Researcher: The target is the bacterial large ribosomal subunit protein uL18. What site does our antibody Fv face?

Modeller: Two helices and nearby loops, with a hydrophobic patch among lysines and arginines. The structures and binding effects here, however plausible, are only computed and not measured.

Researcher: The target sequence is: MAKEKNASRMRTVRHLRLRKKVLGSTERPRLSVFRSSKNIYAQVIDDAKGTTLVSSSSKIAGEGTTKILVAESVGADIAKKCKEKGITTIVFDRGGYKYHGRVKALAEAARTNGLVF

The starting heavy and light chains are: VH: EVQLQESGPSLVKPSQTLSLTCSVTGDSIIIGASSWIRKFPGNKLEYMGYILRSGYTDYHPSLKSRISITRDTSKNQYYLQLNSVTTEDTATYYCARNLFSYWGQGTSVTVSS VL: DIVLTQSPATLSVTPGDSVSLSCRASQSVGEDLHWYQQKSHESPRLLIKYASESVSGIPSRFSGSGSGTDFTLSINSVETEDFGMYFCQQEYSDPLTFGGGTKLEIK

Computed backbone of the complex, before any changes:
């Protein structure tokens, strides 16, 4: 709870800076990733409306014995939720993290499960 | 209980391709991650690569140009191919599941003329 | 690549002693550090995950601590079956890497 509250505030600050380079729309919303020390979070955001369309996290969908496998599960779950809302095309926002490890596992699982980006 | 068994040649000539099989029982390979690790003479372990549940592969950068990890879900097996081997590829090769949570027994491979 | 340096390289002890094995990372890996045991003629097995989390089936005399760059595996009252190699491994950054190992041997 407190960790998620602090992480959300820090994520907002970083994402405002990064969103100068990565913008989503109603037609192609933004898949945004945040990684804490123990957890990984994903949201799909309509930047034009300023609303979160779907979300997932290691606390909700984190099936696996390692953080990489848990991130893969989160990627699969966010893609499933997108499919249920008719969202297939997104722009990926790696949240200031390098495209490796958990962030890569999440993104590749989302792509394999039907998200185009 | 998950069990893994490596199989393949114990001797390979330089410049040839090393091909190894990991046979898995007690777990389906489509549910978890499947990996390969090797141990060199002198007890140095090296991560080689993995294939995730999604089918995505990651490879150690030093091996990326010559390694391939594939799987056959109908046989519950996954495979390592390492092209253009040299004597520096002499090692004990292990397969492992869910990255490195469950390890096979290992198979010794010598690369020699 | 993140280098994991294990010390000492060899640790000679008498059964019943309590010991600590060190793993130092070249940059922070958070808590994404695991410990493995490999006895002679056996495959490695996972002892401790994520610095300090217990693993089912592993005796309680094994414990882990640390975060960032400095990690410790502790064995409280070493048993004769504990002799062998111990490796640390990080899951923080590609490529995944192992430490050079510590050999635990009978004095």
């Amino acid at each position: 709870m407190a960790k998620e509250k602090n992480a959300s505030r820090m994520r907002t600050v970083r994402h405002l800076r990064l969103r100068k380079k990565v913008l989503g729309s109603t037609e192609r919303p933004r898949l945004s990733v945040f990684r804490s020390s123990k957890n990984i979070y994903a949201q799909v955001i309509d930047d034009a409306k300023g609303t979160t369309l779907v979300s997932s996290s290691s606390k909700i969908a984190g099936e696996g014995t390692t953080k990489i496998l848990v991130a893969e599960s989160v990627g699969a779950d966010i893609a499933k939720k997108c499919k249920e809302k008719g969202i297939t095309t997104i722009v990926f926002d790696r949240g200031g993290y390098k495209y490796h490890g958990r962030v890569k596992a999440l993104a590749e699982a989302a792509r394999t499960n039907g998200l185009v980006f | 209980e998950v069990q893994l068994q490596e199989s393949g040649p114990s001797l390979v000539k330089p410049s040839q391709t090393l091909s190894l099989t990991c046979s898995v029982t007690g777990d389906s390979i489509i549910i978890g991650a499947s990996s390969w690790i090797r141990k060199f003479p002198g007890n140095k372990l090296e991560y080689m690569g993995y294939i995730l549940r999604s089918g995505y592969t990651d490879y150690h950068p030093s091996l990326k140009s010559r390694i391939s990890i594939t799987r056959d879900t109908s046989k519950n097996q996954y495979y390592l191919q390492l092209n253009s081997v040299t004597t520096e590829d002499t090692a004990t090769y292990y397969c492992a599941r869910n990255l490195f949570s469950y390890w096979g027994q290992g198979t010794s491979v010598t690369v020699s003329s | 690549d993140i280098v994991l340096t294990q010390s000492p390289a060899t640790l000679s002890v008498t059964p019943g002693d309590s010991v600590s094995l060190s793993c130092r990372a070249s940059q922070s890996v958070g808590e994404d550090l695991h410990w493995y045991q490999q006895k002679s003629h056996e495959s490695p097995r996972l002892l401790i995950k994520y610095a300090s989390e217990s693993v089912s089936g592993i005796p309680s005399r094994f414990s882990g601590s640390g975060s960032g760059t400095d990690f410790t595996l502790s064995i409280n009252s070493v048993e004769t079956e504990d002799f062998g190699m111990y490796f640390c491994q990080q899951e923080y950054s590609d490529p995944l890497t192992f430490g050079g190992g510590t050999k635990l041997e009978i004095k």

Numbering runs sequentially along each chain. The first round has heavy Y to S at position 56 and L to G at 99. Heavy Y56 hydrogen-bonds to target K104 and rests against it and E108; heavy L99 contacts target I68. Which way does affinity move?

Modeller: Sharply downward, in the prediction, with no reliable pose. Both substitutions remove bulk that probably helps seat the antibody. The start remains the working design.

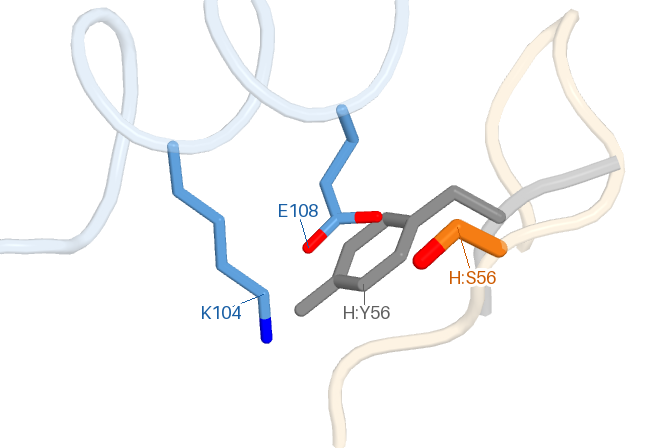
Heavy Y to S at 56 near target K104 and E108, with the old side chain gray, the new one orange and target residues blue. Here and below, any dashes link polar atoms that lie close in one sampled model; some don't hold up in repeat predictions, and the text doesn't count them.

Researcher: Next come heavy T to L at 57, which has no steady contact, and light E to D at 31, which grazes target K38. Does this variant outperform the working design?

Modeller: No, predicted binding is on par. Heavy L57 stays uninvolved, and light D31 forms a salt bridge with target K67 without evident benefit. Neither is kept.

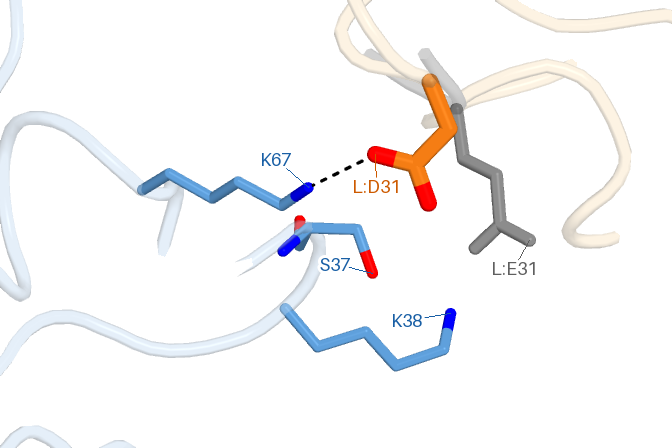
Light E to D at 31, with target S37, K38 and K67.

Researcher: Take heavy N to Q at 98 and light Y to L at 50. Heavy N98 lies against target L69; light Y50 rests on target T66 and K67 and hydrogen-bonds to the K67 backbone. Would this raise or lower binding?

Modeller: Lower it greatly, most likely, and the pose is uncertain. Leucine cannot make the tyrosine's hydrogen bond, and the longer glutamine may fit poorly.

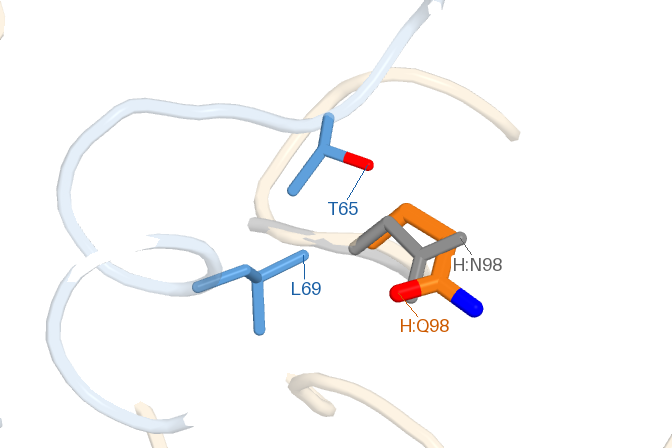
Heavy N to Q at 98, with target T65 and L69.

Researcher: Predict the consequence of heavy A to G at 33 and L to G at 99, which contact target L69 and I68 respectively.

Modeller: Probably far weaker engagement, with no settled pose. Glycines would leave this hydrophobic patch less covered and could loosen the loops.

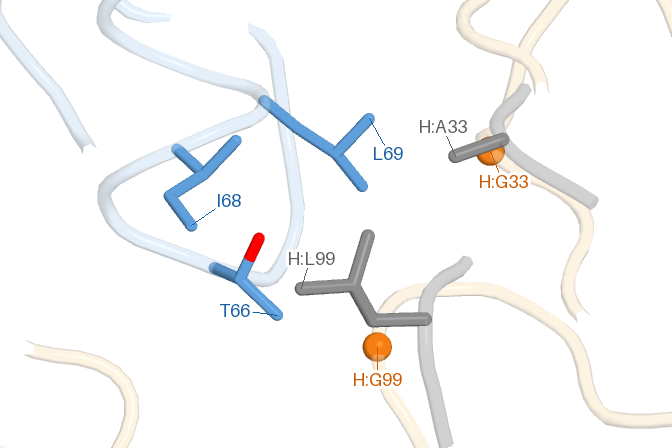
Heavy L to G at 99 and A to G at 33, with target T66, I68 and L69.

Researcher: What's the verdict on light D to T at 32 and D to V at 94? Light D32 pairs with target K67 and R102. Light D94 pairs with target K104, touches H100 and hydrogen-bonds to the G101 backbone.

Modeller: Very unfavourable: predicted binding is much weaker and the placement unclear. Removing two negative charges from opposite a basic surface is the likely cost.

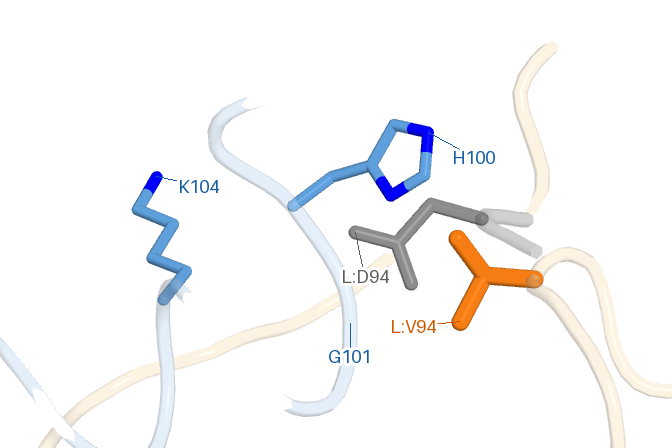
Light D to V at 94, with target H100, G101 and K104.

Researcher: Now heavy Y to N at 56, facing target K104 and E108, and heavy N to L at 98, beside target L69. Where does affinity go?

Modeller: Far downward in the model, which finds no dependable pose. Asparagine lacks the ring's broad surface, and leucine gives up a polar amide; either could matter.

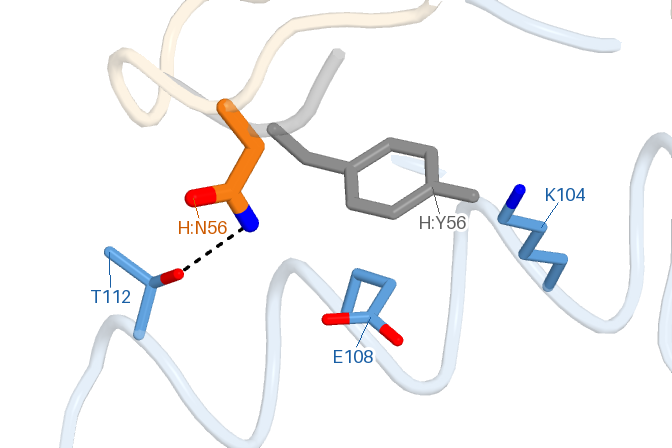
Heavy Y to N at 56, with target K104, E108 and T112.

Researcher: Consider heavy G to N at 32, with no steady contact, and light S to D at 93, which brushes target H100. Does this outperform the working design?

Modeller: Yes, it is predicted to. Light D93 forms a salt bridge with target K98 and hydrogen-bonds and packs with H100, while heavy N32 only grazes target L69. Light L96 now meets target I68 and the light E91 backbone bonds to target R102, though light Y92 loses a side-chain bond to target R35. The added acid plausibly helps, but its effect isn't isolated. Both substitutions join the working design.

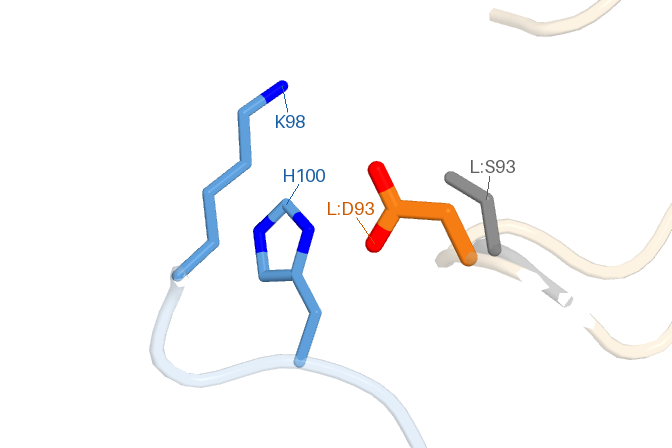
Light S to D at 93, with target K98 and H100.

Researcher: Would light Y to F at 50 and D to E at 93 raise or lower binding? Light Y50 holds target K67, including its backbone, and light D93 engages target K98 and H100.

Modeller: Lower it a great deal, most likely, leaving no trustworthy pose. Though both look conservative, one deletes a hydrogen-bonding hydroxyl and the other pushes a charge farther out, so precise geometry may matter.

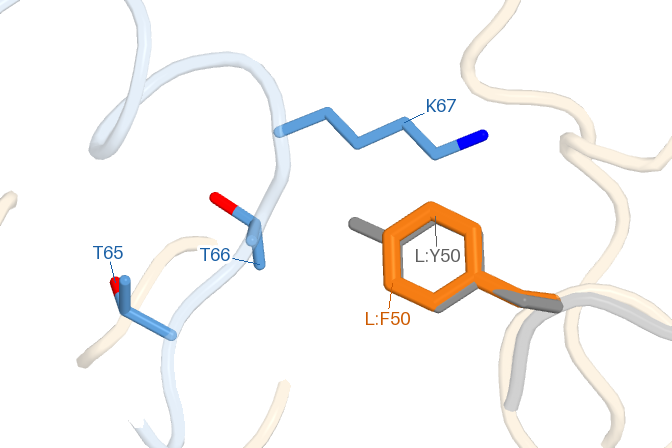
Light Y to F at 50, overlaid on the earlier pose, with target T65, T66 and K67.

Researcher: Predict the effect of heavy N to D at 98 and light E to K at 91. Heavy N98 now hydrogen-bonds to target T65. Light E91 bonds to the backbone of target K67 and I68, and through its own backbone to R102.

Modeller: Probably much weaker engagement, with the pose unresolved. Lysine cannot accept those backbone hydrogen bonds and brings positive charge to a basic area. The aspartate's share is unknown.

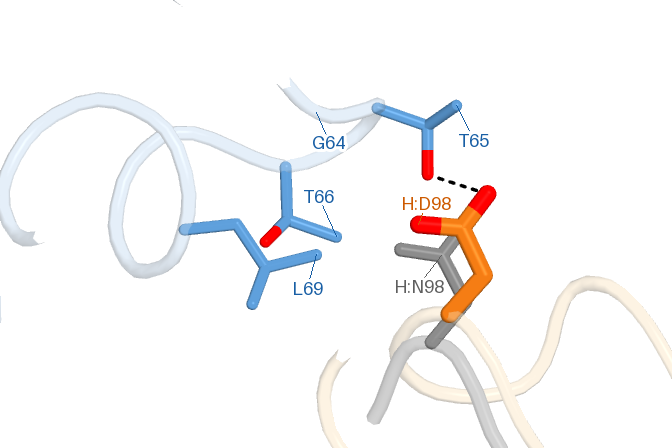
Heavy N to D at 98, with target T65, T66 and L69.

Researcher: And the verdict on heavy Y to R at 56 and L to M at 99? Heavy Y56 leans on target K104 and E108, heavy L99 on target T66 and I68.

Modeller: Strongly unfavourable in the prediction, with no firm placement. Arginine could be repelled by target K104, and flexible methionine may fill the leucine's space poorly.

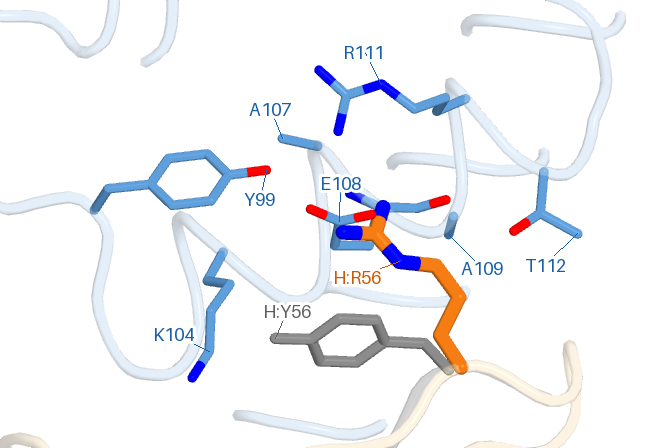
Heavy Y to R at 56, overlaid on the earlier pose, with target residues including K104, E108 and R111.

Researcher: Next are heavy R to G at 53 and N to F at 98. Heavy R53 forms a salt bridge with target E72 and hydrogen-bonds to S73 and the L69 backbone; heavy N98 bonds to target T65. Which way does affinity move?

Modeller: Steeply downward, as modelled, and no clear pose emerges. Glycine erases the arginine's side-chain network, while phenylalanine may crowd its neighbours.

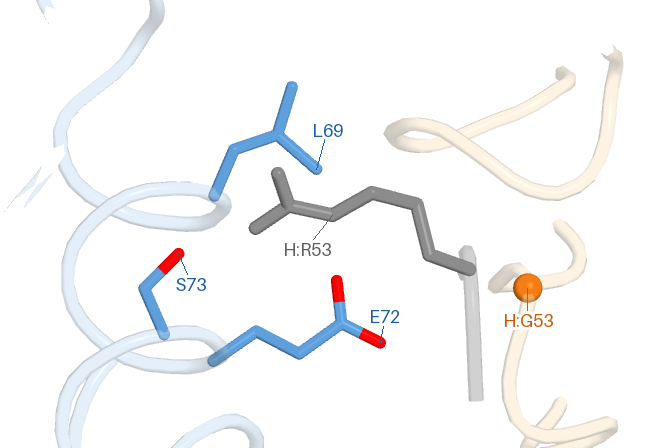
Heavy R to G at 53, overlaid on the earlier pose, with target L69, E72 and S73.

Researcher: Take light E to Q at 31, now paired with target K38, and light Y to Q at 50, which rests on target K67 and bonds to its backbone. Does that beat the working design?

Modeller: No, it is predicted to fall far short. Light Q31 has no steady contact. Light Q50 still touches and hydrogen-bonds to target K67, but no longer through that residue's backbone. The lost charge and lost ring could both contribute.

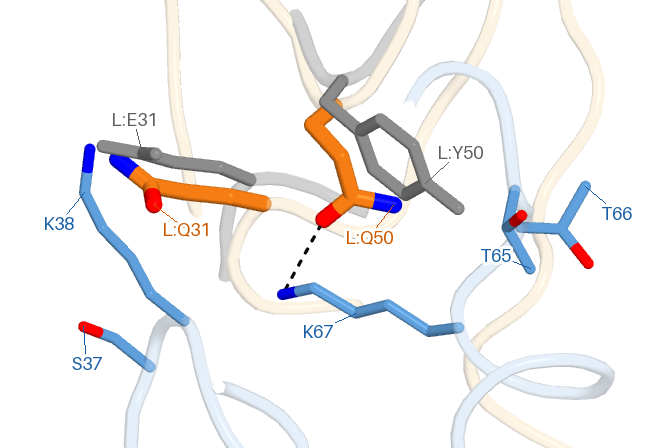
Light Y to Q at 50 and E to Q at 31, with target K38, T66 and K67.

Researcher: Would heavy N to G at 98 and light D to E at 94 raise or lower binding? Heavy N98 bonds to target T65, and light D94 engages target H100, G101 and K104.

Modeller: Lower it, most likely. Heavy G98 only skims target T66, and light E94 just rests on target G101. Heavy L52 picks up target I68 as light L96 loses it. Neither light E94 nor heavy D58 pairs with target K104, suggesting that keeping the charge is not enough.

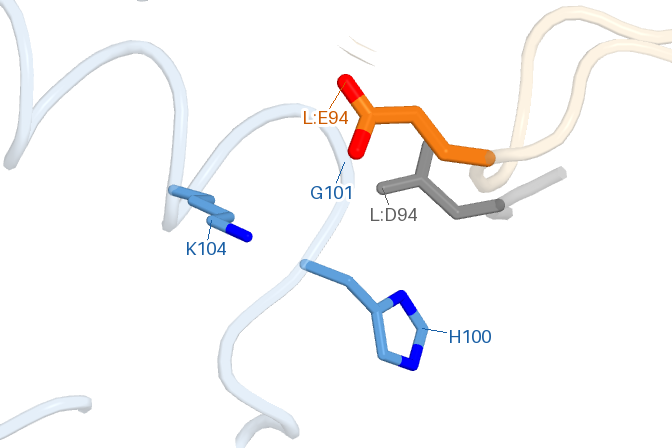
Light D to E at 94, with target H100, G101 and K104.

Researcher: Predict the result of heavy R to H at 53, which grips target L69, E72 and S73, with light D to Y at 32, which pairs with target K67 and R102.

Modeller: Probably far weaker engagement, without a credible pose. Histidine is shorter and mostly neutral, and tyrosine bulky and uncharged, so salt bridges on both chains are likely lost.

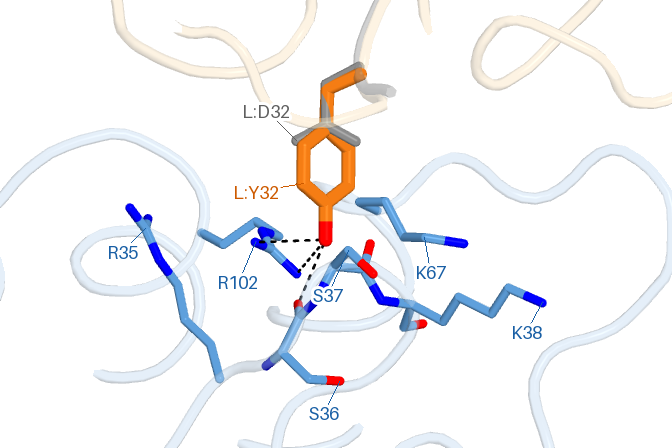
Light D to Y at 32, with target residues including K38, K67 and R102.

Researcher: What's the verdict on heavy D to L at 58 and light E to I at 31? They form salt bridges with target K104 and K38 respectively.

Modeller: Unfavourable, with weaker predicted binding. Both replacements only brush the target, and light D94 also loses its bridge to target K104. Heavy F100 gains contact with target T66, apparently too little to offset the missing charge pairs.

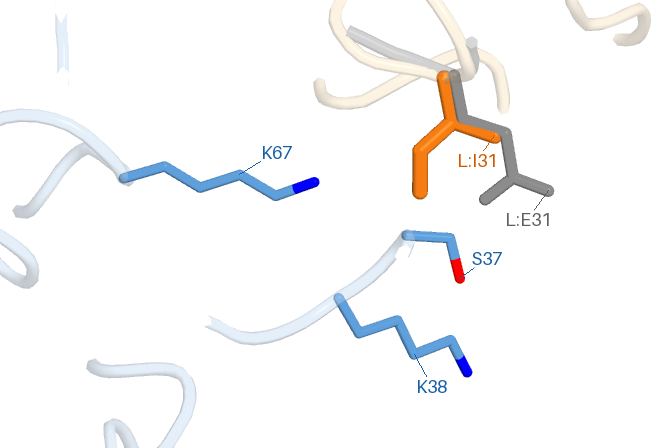
Light E to I at 31, with the old binder overlaid on the new pose, near target S37, K38 and K67.

Researcher: Now light G to E at 30, with no steady contact, and light Y to N at 92, which lies against target R35 and bonds to it through its own backbone. Where does affinity go?

Modeller: Upward, by prediction. Light E30 bridges target R35 and R102 and touches S37, while light N92 barely reaches those arginines. Light E31 now meets target S37 and K67, and light E91 loses its bond to target R102. The acid probably suits the arginine pair, perhaps with room freed by the smaller asparagine. Both substitutions are carried forward.

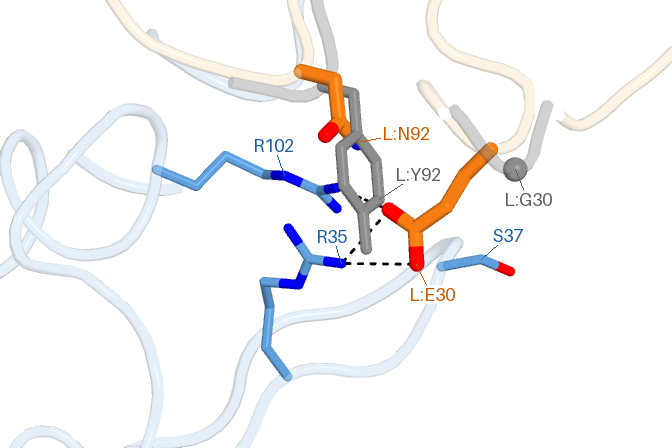
Light G to E at 30 and Y to N at 92, with target R35, S37 and R102.

Researcher: Consider heavy S to R at 54 and light E to F at 91. Heavy S54 hydrogen-bonds to target E72 and touches T112; light E91 bonds to the backbone of target K67 and I68. Does this outperform the working design?

Modeller: No, it is expected to do far worse, and the pose is doubtful. Arginine may not fit the serine's niche, and phenylalanine cannot make the glutamate's hydrogen bonds.

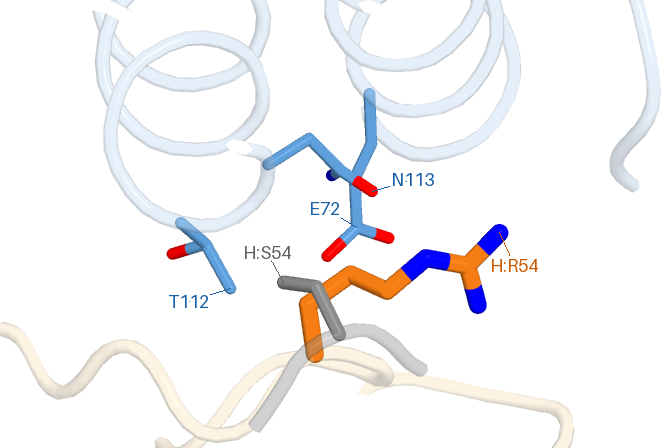
Heavy S to R at 54, with target E72, T112 and N113.

Researcher: Would heavy N to I at 98 and light E to D at 31 raise or lower binding? Heavy N98 now only grazes target T65, T66 and L69; light E31 touches target S37 and pairs with K67.

Modeller: Lower it greatly, most likely. Heavy I98 packs against target L69, heavy L99 gains T66, and light D31 keeps the K67 bridge but loses S37. These contacts don't explain so large a drop. The aspartate was tolerated earlier, which casts suspicion on the isoleucine, though the background differs.

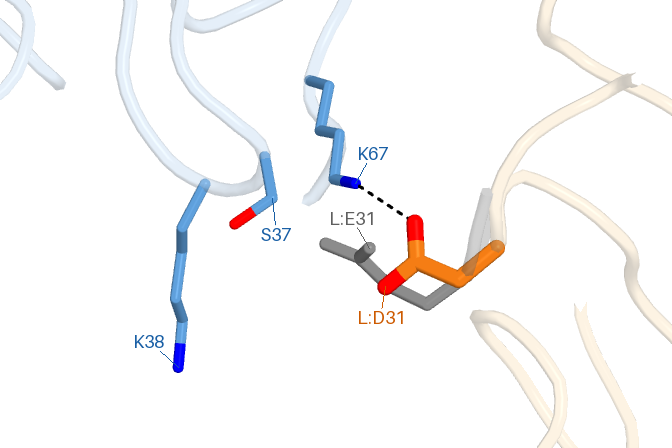
Light E to D at 31, with target S37, K38 and K67.

Researcher: Which design is best overall?

Modeller: The one with heavy G to N at 32, and light G to E at 30, Y to N at 92 and S to D at 93. It is predicted to bind far better than the start, with moderate confidence in the interface. Its sequences are: VH: EVQLQESGPSLVKPSQTLSLTCSVTGDSIIINASSWIRKFPGNKLEYMGYILRSGYTDYHPSLKSRISITRDTSKNQYYLQLNSVTTEDTATYYCARNLFSYWGQGTSVTVSS VL: DIVLTQSPATLSVTPGDSVSLSCRASQSVEEDLHWYQQKSHESPRLLIKYASESVSGIPSRFSGSGSGTDFTLSINSVETEDFGMYFCQQENDDPLTFGGGTKLEIK

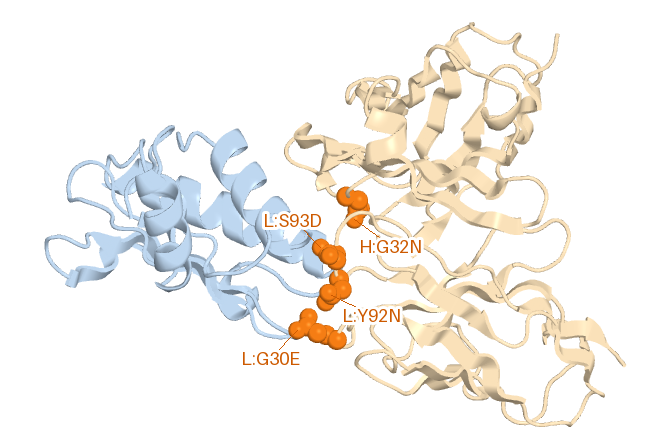
The final complex, with the target pale blue, the binder pale orange and side chains that differ from the start as orange spheres.

Researcher: So what does this target want from a binder?

Modeller: The predictions favor acids facing its basic residues: light E30, E31 and D32 for target R35, K67 and R102, light D93 for target K98, and light D94 and heavy D58 for target K104. Light Y50 and E91 supply hydrogen bonds to the backbone around target K67. Heavy A33 and L99 and light L96 cover target I68 and L69. Heavy R53 and the small, polar S54 hold target E72, while the heavy Y56 ring rests on target E108.

They disfavor neutralizing those acids, lengthening light D93 or D94, trimming the hydrophobic contacts, or replacing either tyrosine, heavy R53 or heavy N98. Since substitutions come in pairs, each single-position preference remains an inference.